Side-chain replacements in a nanobody against a psyllid elongation factor

The starting design is a nanobody (VHH) set against a mostly helical surface of eukaryotic translation elongation factor 1 epsilon-1-like isoform X1, from Psyllidae. The structures and binding effects described here, however plausible, are computed and not measured.

Target sequence, possibly a single domain: MALNFIEQNVTKYFNISNQQYSTITNSNDIKPLKTENLYLWKLFQAISSANVKRSDILWSSKEEEFLIKQWIEYTNSHILHASVSQVTSHVLNELNQVFSKQSFLVADRFTLADVFMYYSLISVFKELTLQSKEKHQHVSRWFNHVQSLPEVRLGNPVVLFSKTPLYSGSSH

Starting nanobody, numbered sequentially: QVQLVESGGGLVQPRGSLRLSCAASGFISDIYLQSWYRQAPGKEREMVSTILVAIGMTNYSDSVKGRFTISRDNAKNTVYLHMNSLKPEDTAVYYCNARTRRDNPWGQGTQVTVSS

The predicted pose of the binder on its target:
């Protein structure tokens, strides 16, 4: 059972083993609707069902769940299933407007929505010029902050946002 | 501060349609999220639909998905809830809500009654 890039990073971030993930996703009684994205549905079931390490970034209310899932659906359709040029020409501008008004995707706290968005944007930000990163100053600030959080980046490369390398003692 | 005023509620027959409006005034440039909620008699208030102002992205609760549509007229600073295929269980007071950097204002509510 091969996991895609998002599944690999998200399950590792939550300390969900491949065995736990397979067991949870294969044994659920509830099936997704025909129009739902199957791998996202499986991932949500695994996160919700497992006794996960990072439960503080999940939702604590149905309102939060609704908003977080809305952002994950946006990420899937507008970033993961879009060309790099569509992302760089449209999506980054939209995200820059969002982050001009808020620190995280769901208001004022780091959530699962930010985790999904971060992993989805790594390949995009790796290819951006420094000038383009500066043009999109708000989403760049958010990305740089998220990659500096404990255990978020995992084995993924550091994306640079200045000519001077990122320094380690002043993130946050 | 932001002020919200709902209108458009009323009595409607099953499978009928209705359009609710929520007009916003004040520091409307600070609004980043607008939502519709409803509260049926004896039940908790529940989220119905949201729209993210900056990008126009919408979402819906499972109970209304496919039947309700949220939209926003930026020029009028008004959010709409287009309700189709109405059912008796849609009977509730409908509230609009906004989120800003400073506050989370609510409208006064508008009654929707679907006859049984």

CDR2 supplies much of the interface. Binder Leu52, Ile55 and Met57 together cover target Gln70, Trp71 and Tyr74, while binder Thr50 and Asn59 lie against target Phe66 and Gln70. On one flank, framework Tyr37 hydrogen-bonds to target Glu63. On the other, binder Ser29 and Arg101 reach target Lys101. Each variant is built from and compared with the best design so far, called the reference.

Ile31Asp/Met57Asn: predicted binding deteriorates sharply against the reference. Binder Ile31 only grazes target Lys101, but Met57 lies across target Gln70, Trp71 and Tyr74. A short amide probably covers those rings poorly, although the variant has no reliable placement in which to check this.

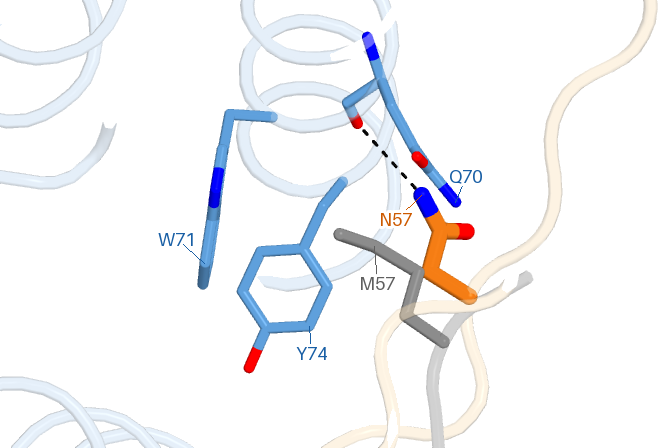
Met57Asn near target Gln70, Trp71 and Tyr74, with the old side chain gray, the new one orange and target residues blue. These views use one predicted model apiece and draw its polar contacts as dashes; a bond that most other predictions lack is treated as absent in the text.

The Thr50Gly/Arg101Lys variant is predicted to underperform the reference. Glycine gives up threonine's contact with target Phe66 and its hydrogen bond to Gln70. The lysine keeps a bond to the backbone of target Lys101 and touches Gln102, but loses the bond to Ser100. Either loss could contribute.

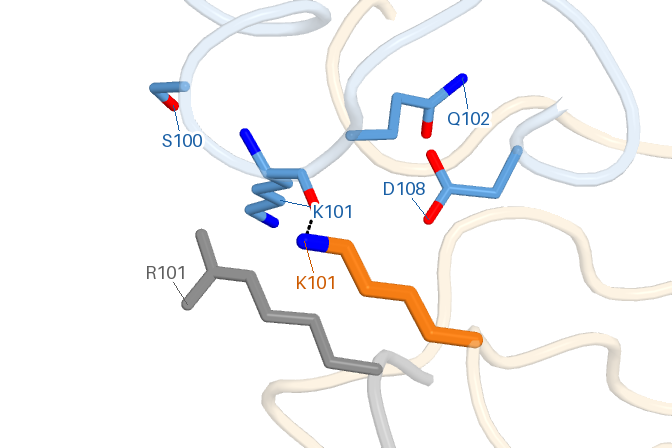
Arg101Lys beside target Ser100, Lys101 and Gln102.

All told, Ser29His/Leu52Arg/Asn59Leu/Arg101Pro is expected to bind much more weakly. No dependable arrangement emerges. One suspect among the four is the charged arginine, introduced where binder Leu52 rests on target Gln70 and Trp71. Proline also lacks the donor groups with which binder Arg101 holds the target backbone.

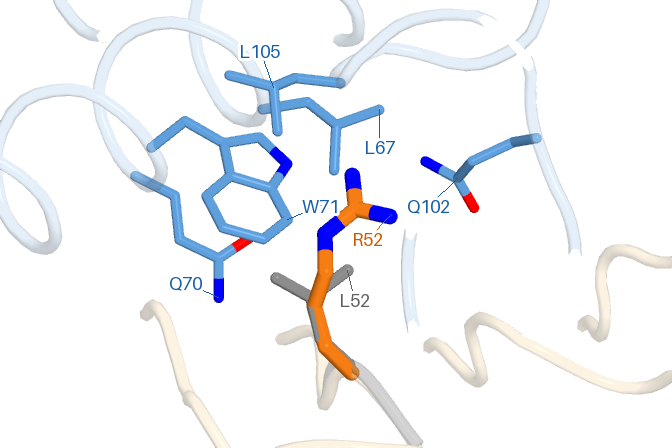
Leu52Arg, overlaid on the reference pose, near target Leu67, Gln70 and Trp71.

With Ile31Val/Ile55Thr, modelled binding falls far below the reference. The position of the nanobody becomes uncertain. Binder Ile31 is marginal to the interface, whereas Ile55 meets target Trp71, Tyr74 and Glu94, so a hydroxyl beside the aromatic rings seems the likelier cause.

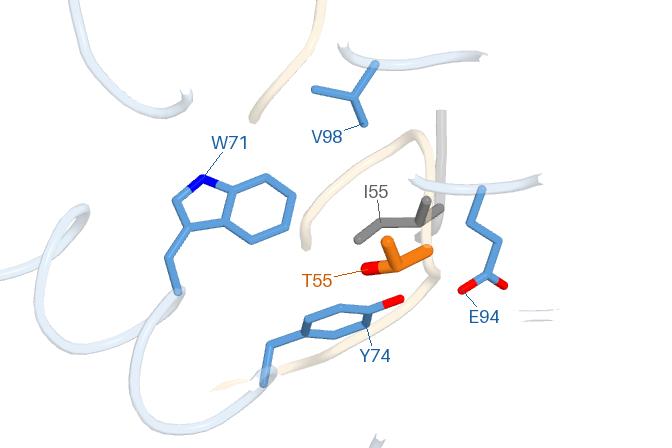
Ile55Thr among target Trp71, Tyr74, Glu94 and Val98.

The Tyr32Asn/Thr50Leu/Asn59Met/Arg101Leu variant trails the reference in predicted binding. Its contacts cannot be read reliably. It removes the ring that touches target Gln102 and makes three polar side chains hydrophobic. Leucine and methionine might suit target Phe66, but they offer little to the neighboring Gln70 amide.

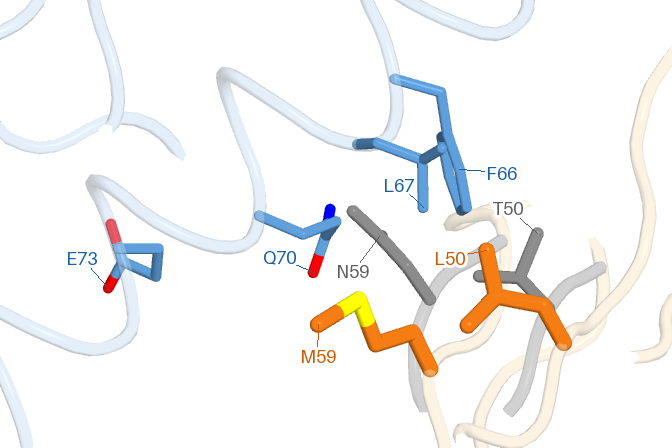
Asn59Met and Thr50Leu near target Phe66, Leu67, Gln70 and Glu73.

Overall, Ala54Gln/Asn59Ser is predicted to bind about as well as the reference, which stays in place. The glutamine extends alanine's contact with target Val98 to Gln97 and Lys101, and the serine still meets target Phe66 and Gln70. Binder Ile55 gains target Val98, while binder Arg101 loses its bond to the target Lys101 backbone. These changes may cancel.

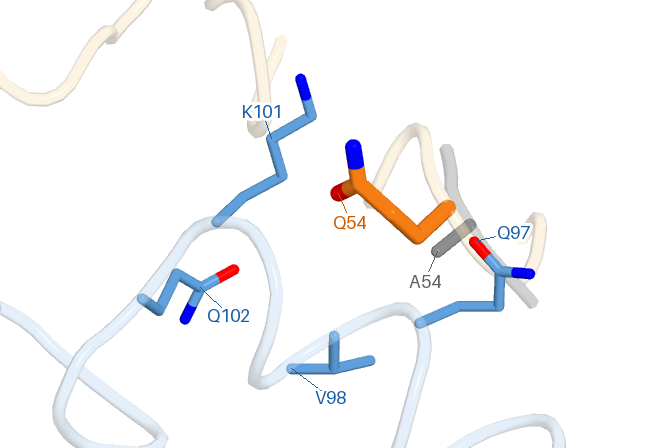
Ala54Gln beside target Gln97, Val98 and Lys101.

Ser29Asp/Leu52Thr: computed binding drops steeply. The model finds no convincing fit. Binder Ser29 bonds to target Lys101 through its backbone, which aspartate could in principle also do. Suspicion therefore falls more on threonine, which is shorter and more polar than the leucine covering target Trp71.

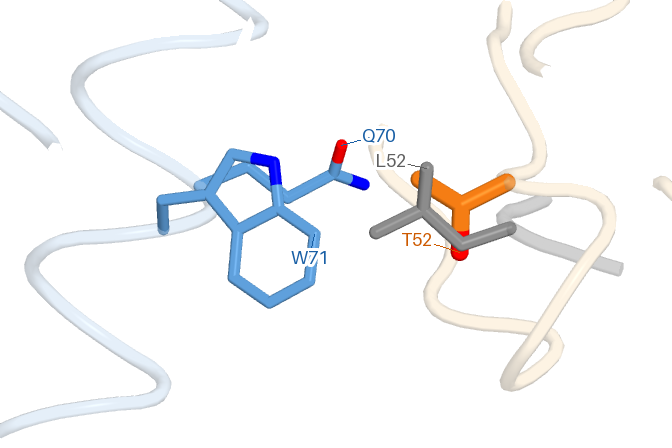
Leu52Thr facing target Gln70 and Trp71.

Predicted binding of Ser29Tyr/Arg101Tyr falls well short of the reference. Both original residues hydrogen-bond to target Lys101. Two bulky rings may crowd this edge of the site, though the resulting complex is too uncertain to show it.

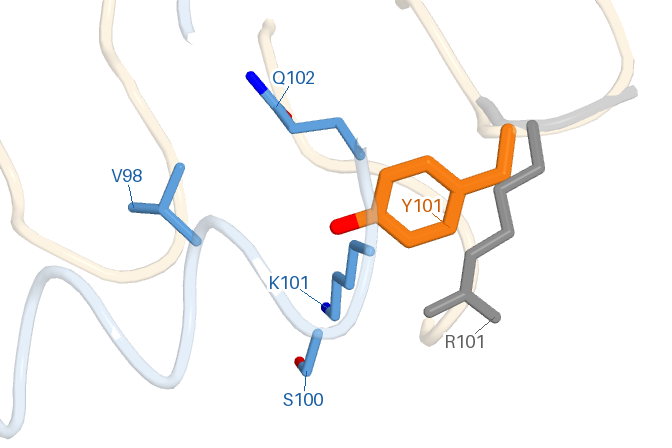
Arg101Tyr, overlaid on the reference pose, near target Val98, Ser100, Lys101 and Gln102.

On balance, Asn59Ile/Arg101Tyr is also expected to bind far more weakly. Again the docking is unresolved. The tyrosine is common to this variant and the previous one, but it is not isolated, since isoleucine also removes a polar group beside target Gln70.

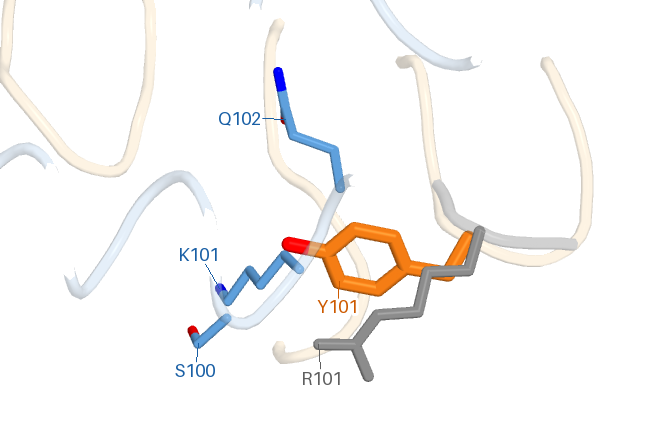
Arg101Tyr, superimposed on the reference pose, beside target Ser100, Lys101 and Gln102.

For Ile31Leu/Leu52Ile/Ile55Leu/Asn59Leu, predicted binding worsens greatly. No trustworthy complex forms, although three replacements merely exchange isomers. Branching at binder positions 52 and 55 may matter against target Trp71 and Tyr74, or the fault may lie with another hydrophobic residue at 59.

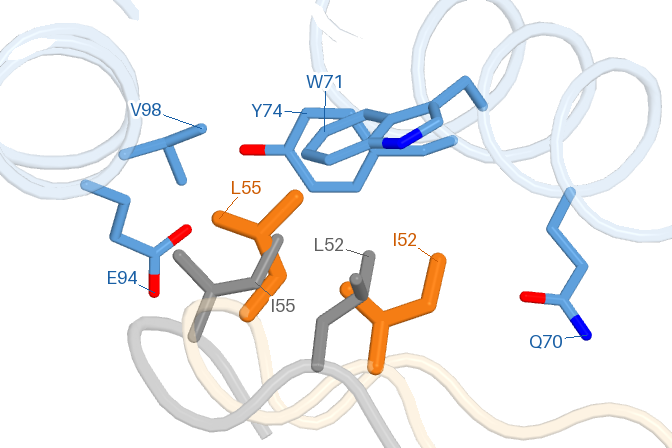
Ile55Leu and Leu52Ile near target Gln70, Trp71 and Tyr74.

The Tyr32Gln/Ile55Val/Met57His/Arg101Lys variant outperforms the reference in predicted binding and takes its place. The nanobody shifts. Its His57 leaves target Trp71, retains Tyr74, reaches Glu73 and adds a side-chain hydrogen bond to Gln70. A polar ring plausibly suits this mixed surface. Binder Val55 keeps target Trp71 and Tyr74 but not Glu94, while binder Gln32 and Lys101 both reach target Ala107.

Elsewhere, binder Asn59 gains a hydrogen bond to target Glu73, and binder Tyr37 loses its bond to Glu63. The gain belongs to the four replacements together.

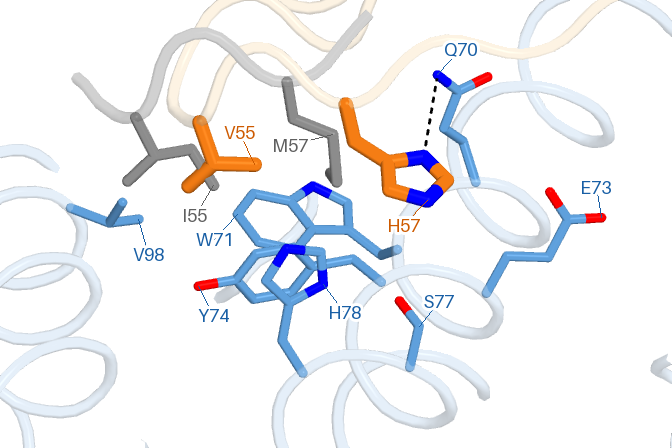
Met57His and Ile55Val near target Gln70, Trp71, Glu73 and Tyr74.

Taken together, Leu33Met/Ala54Gly/Asn59Ser/Asn104Met is predicted to bind more strongly, and it becomes the reference. Binder Met33 keeps contact with target Phe66 and Leu67, and Met104 with Glu63. Binder Ser59 bonds to target Gln70 where asparagine bonded to Glu73, while binder Thr50 and the His57 backbone lose their bonds to Gln70. Glycine gives up alanine's contact with target Trp71 and only brushes Glu94 and Val98. It may let CDR2 settle differently, but the contacts offer no clear explanation.

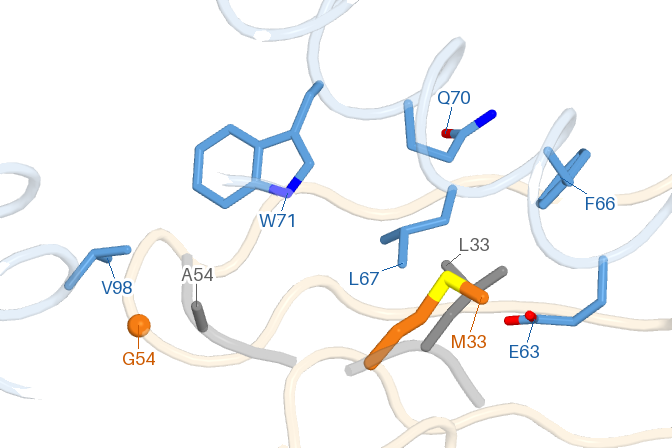
Leu33Met and Ala54Gly with target Phe66, Leu67, Trp71 and Val98.

Val53Tyr/Val55Pro: binding is predicted to decline. The tyrosine hydrogen-bonds to target Lys101, where valine only skims Val98, and the proline adds target Glu94 to the contacts with Trp71 and Tyr74. Binder Thr50 and His57 regain bonds to target Gln70, though Thr50 leaves Phe66. These contacts do not account for the decline. Proline may constrain the loop unfavorably.

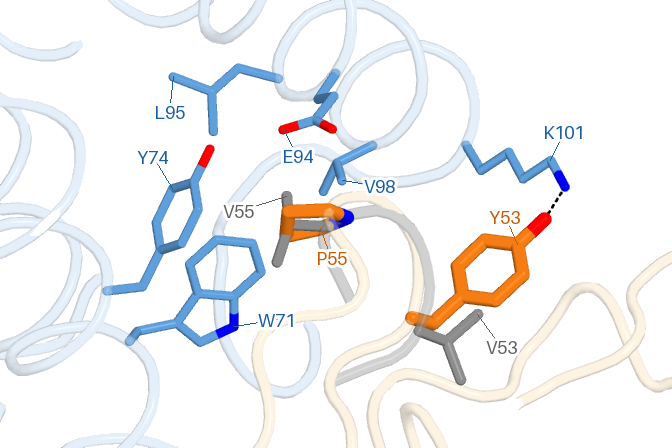
Val55Pro and Val53Tyr near target Trp71, Tyr74, Glu94 and Lys101.

The Gln32Tyr/Val55Ile/His57Met/Lys101Arg variant lags far behind the reference in modelled binding. It restores four starting residues and loses any well-defined placement. In the reference, binder Gln32 and Lys101 bond to the target backbone, while Val55 and His57 share target Tyr74. The result supports the value of this group without singling out a member.

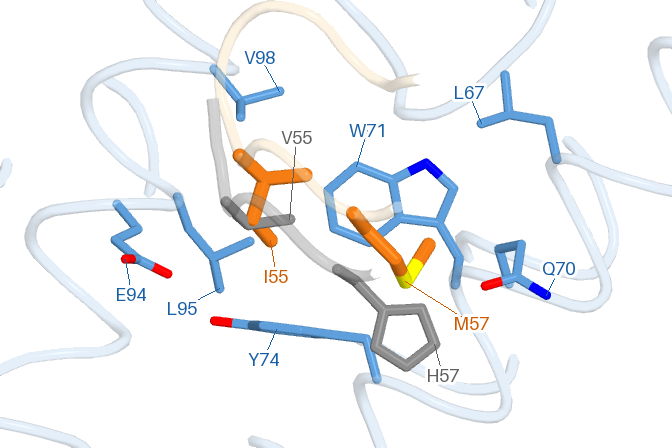
His57Met and Val55Ile near target Gln70, Trp71 and Tyr74.

All told, Thr50Asn/Lys101Gly is expected to bind more strongly and is carried forward. The asparagine keeps threonine's contact with target Phe66 and adds a hydrogen bond to Gln70, an amide-to-amide pairing. Glycine abandons the lysine's bond to the backbone of target Lys101. The nanobody shifts again, so that its Gln32 leaves target Gln102, Val106 and Ala107, its Tyr37 recovers the bond to Glu63, and its Met47 meets Leu67. Releasing the target loop may allow a better fit on the helices.

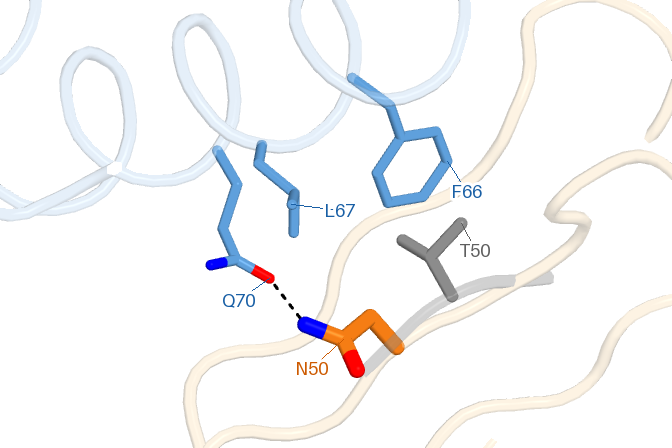
Thr50Asn beside target Phe66, Leu67 and Gln70.

With Ile31His/Asn50Thr/Leu52Ile/Val55Leu, predicted binding deteriorates severely. The variant cannot be placed with confidence. Binder Ile31 is peripheral, but Asn50 bonds to target Gln70, Leu52 spans Gln70, Trp71 and Tyr74, and Val55 nestles among Tyr74, His78, His90 and Val91. Altered branching or extra bulk could upset this fit.

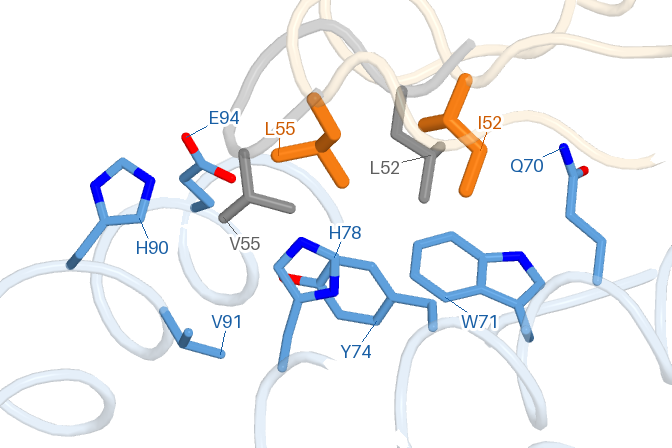
Val55Leu and Leu52Ile near target Trp71, Tyr74, His78, His90 and Val91.

The best design is therefore the Thr50Asn/Lys101Gly variant, with a confidently modelled interface and predicted binding far above that of the start. Relative to the starting design, it carries Tyr32Gln/Leu33Met/Thr50Asn/Ala54Gly/Ile55Val/Met57His/Asn59Ser/Arg101Gly/Asn104Met.

Final sequence: QVQLVESGGGLVQPRGSLRLSCAASGFISDIQMQSWYRQAPGKEREMVSNILVGVGHTSYSDSVKGRFTISRDNAKNTVYLHMNSLKPEDTAVYYCNARTGRDMPWGQGTQVTVSS

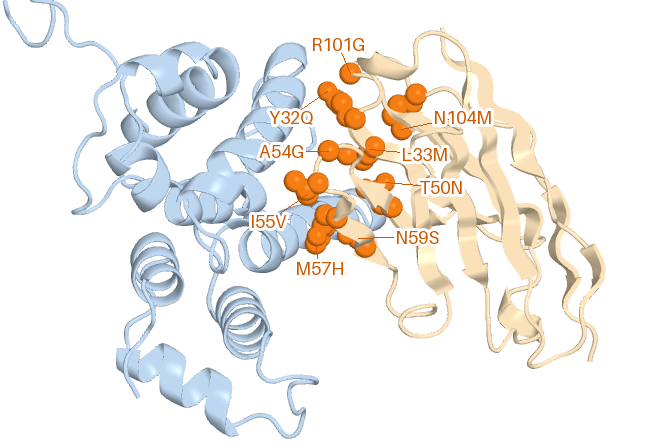
The final complex, with the target pale blue, the binder pale orange and side chains that differ from the start as orange spheres.

The predictions favor a binder that lays CDR2 along the target's helices. At the center, they favor leucine at binder position 52 against target Gln70, Trp71 and Tyr74, and a compact valine at 55. The backbones of binder Gly54 and Val55 bond to target Glu94, and binder His57 lies against target Glu73 and Tyr74 while bonding to His78. Small polar residues, Asn50 and Ser59, suit the junction of target Phe66 and Gln70. Binder Met47 and Ser61 also cover Phe66, and target Glu63 takes a hydrogen bond from binder Tyr37 and a salt bridge from Arg99. Binder position 101 appears to need no side chain.

The predictions disfavor variants that replace Leu52, put threonine, leucine or proline at 55, large hydrophobic residues at 59, or tyrosine at 101. Because every replacement comes with others, these are recurring associations and not isolated effects.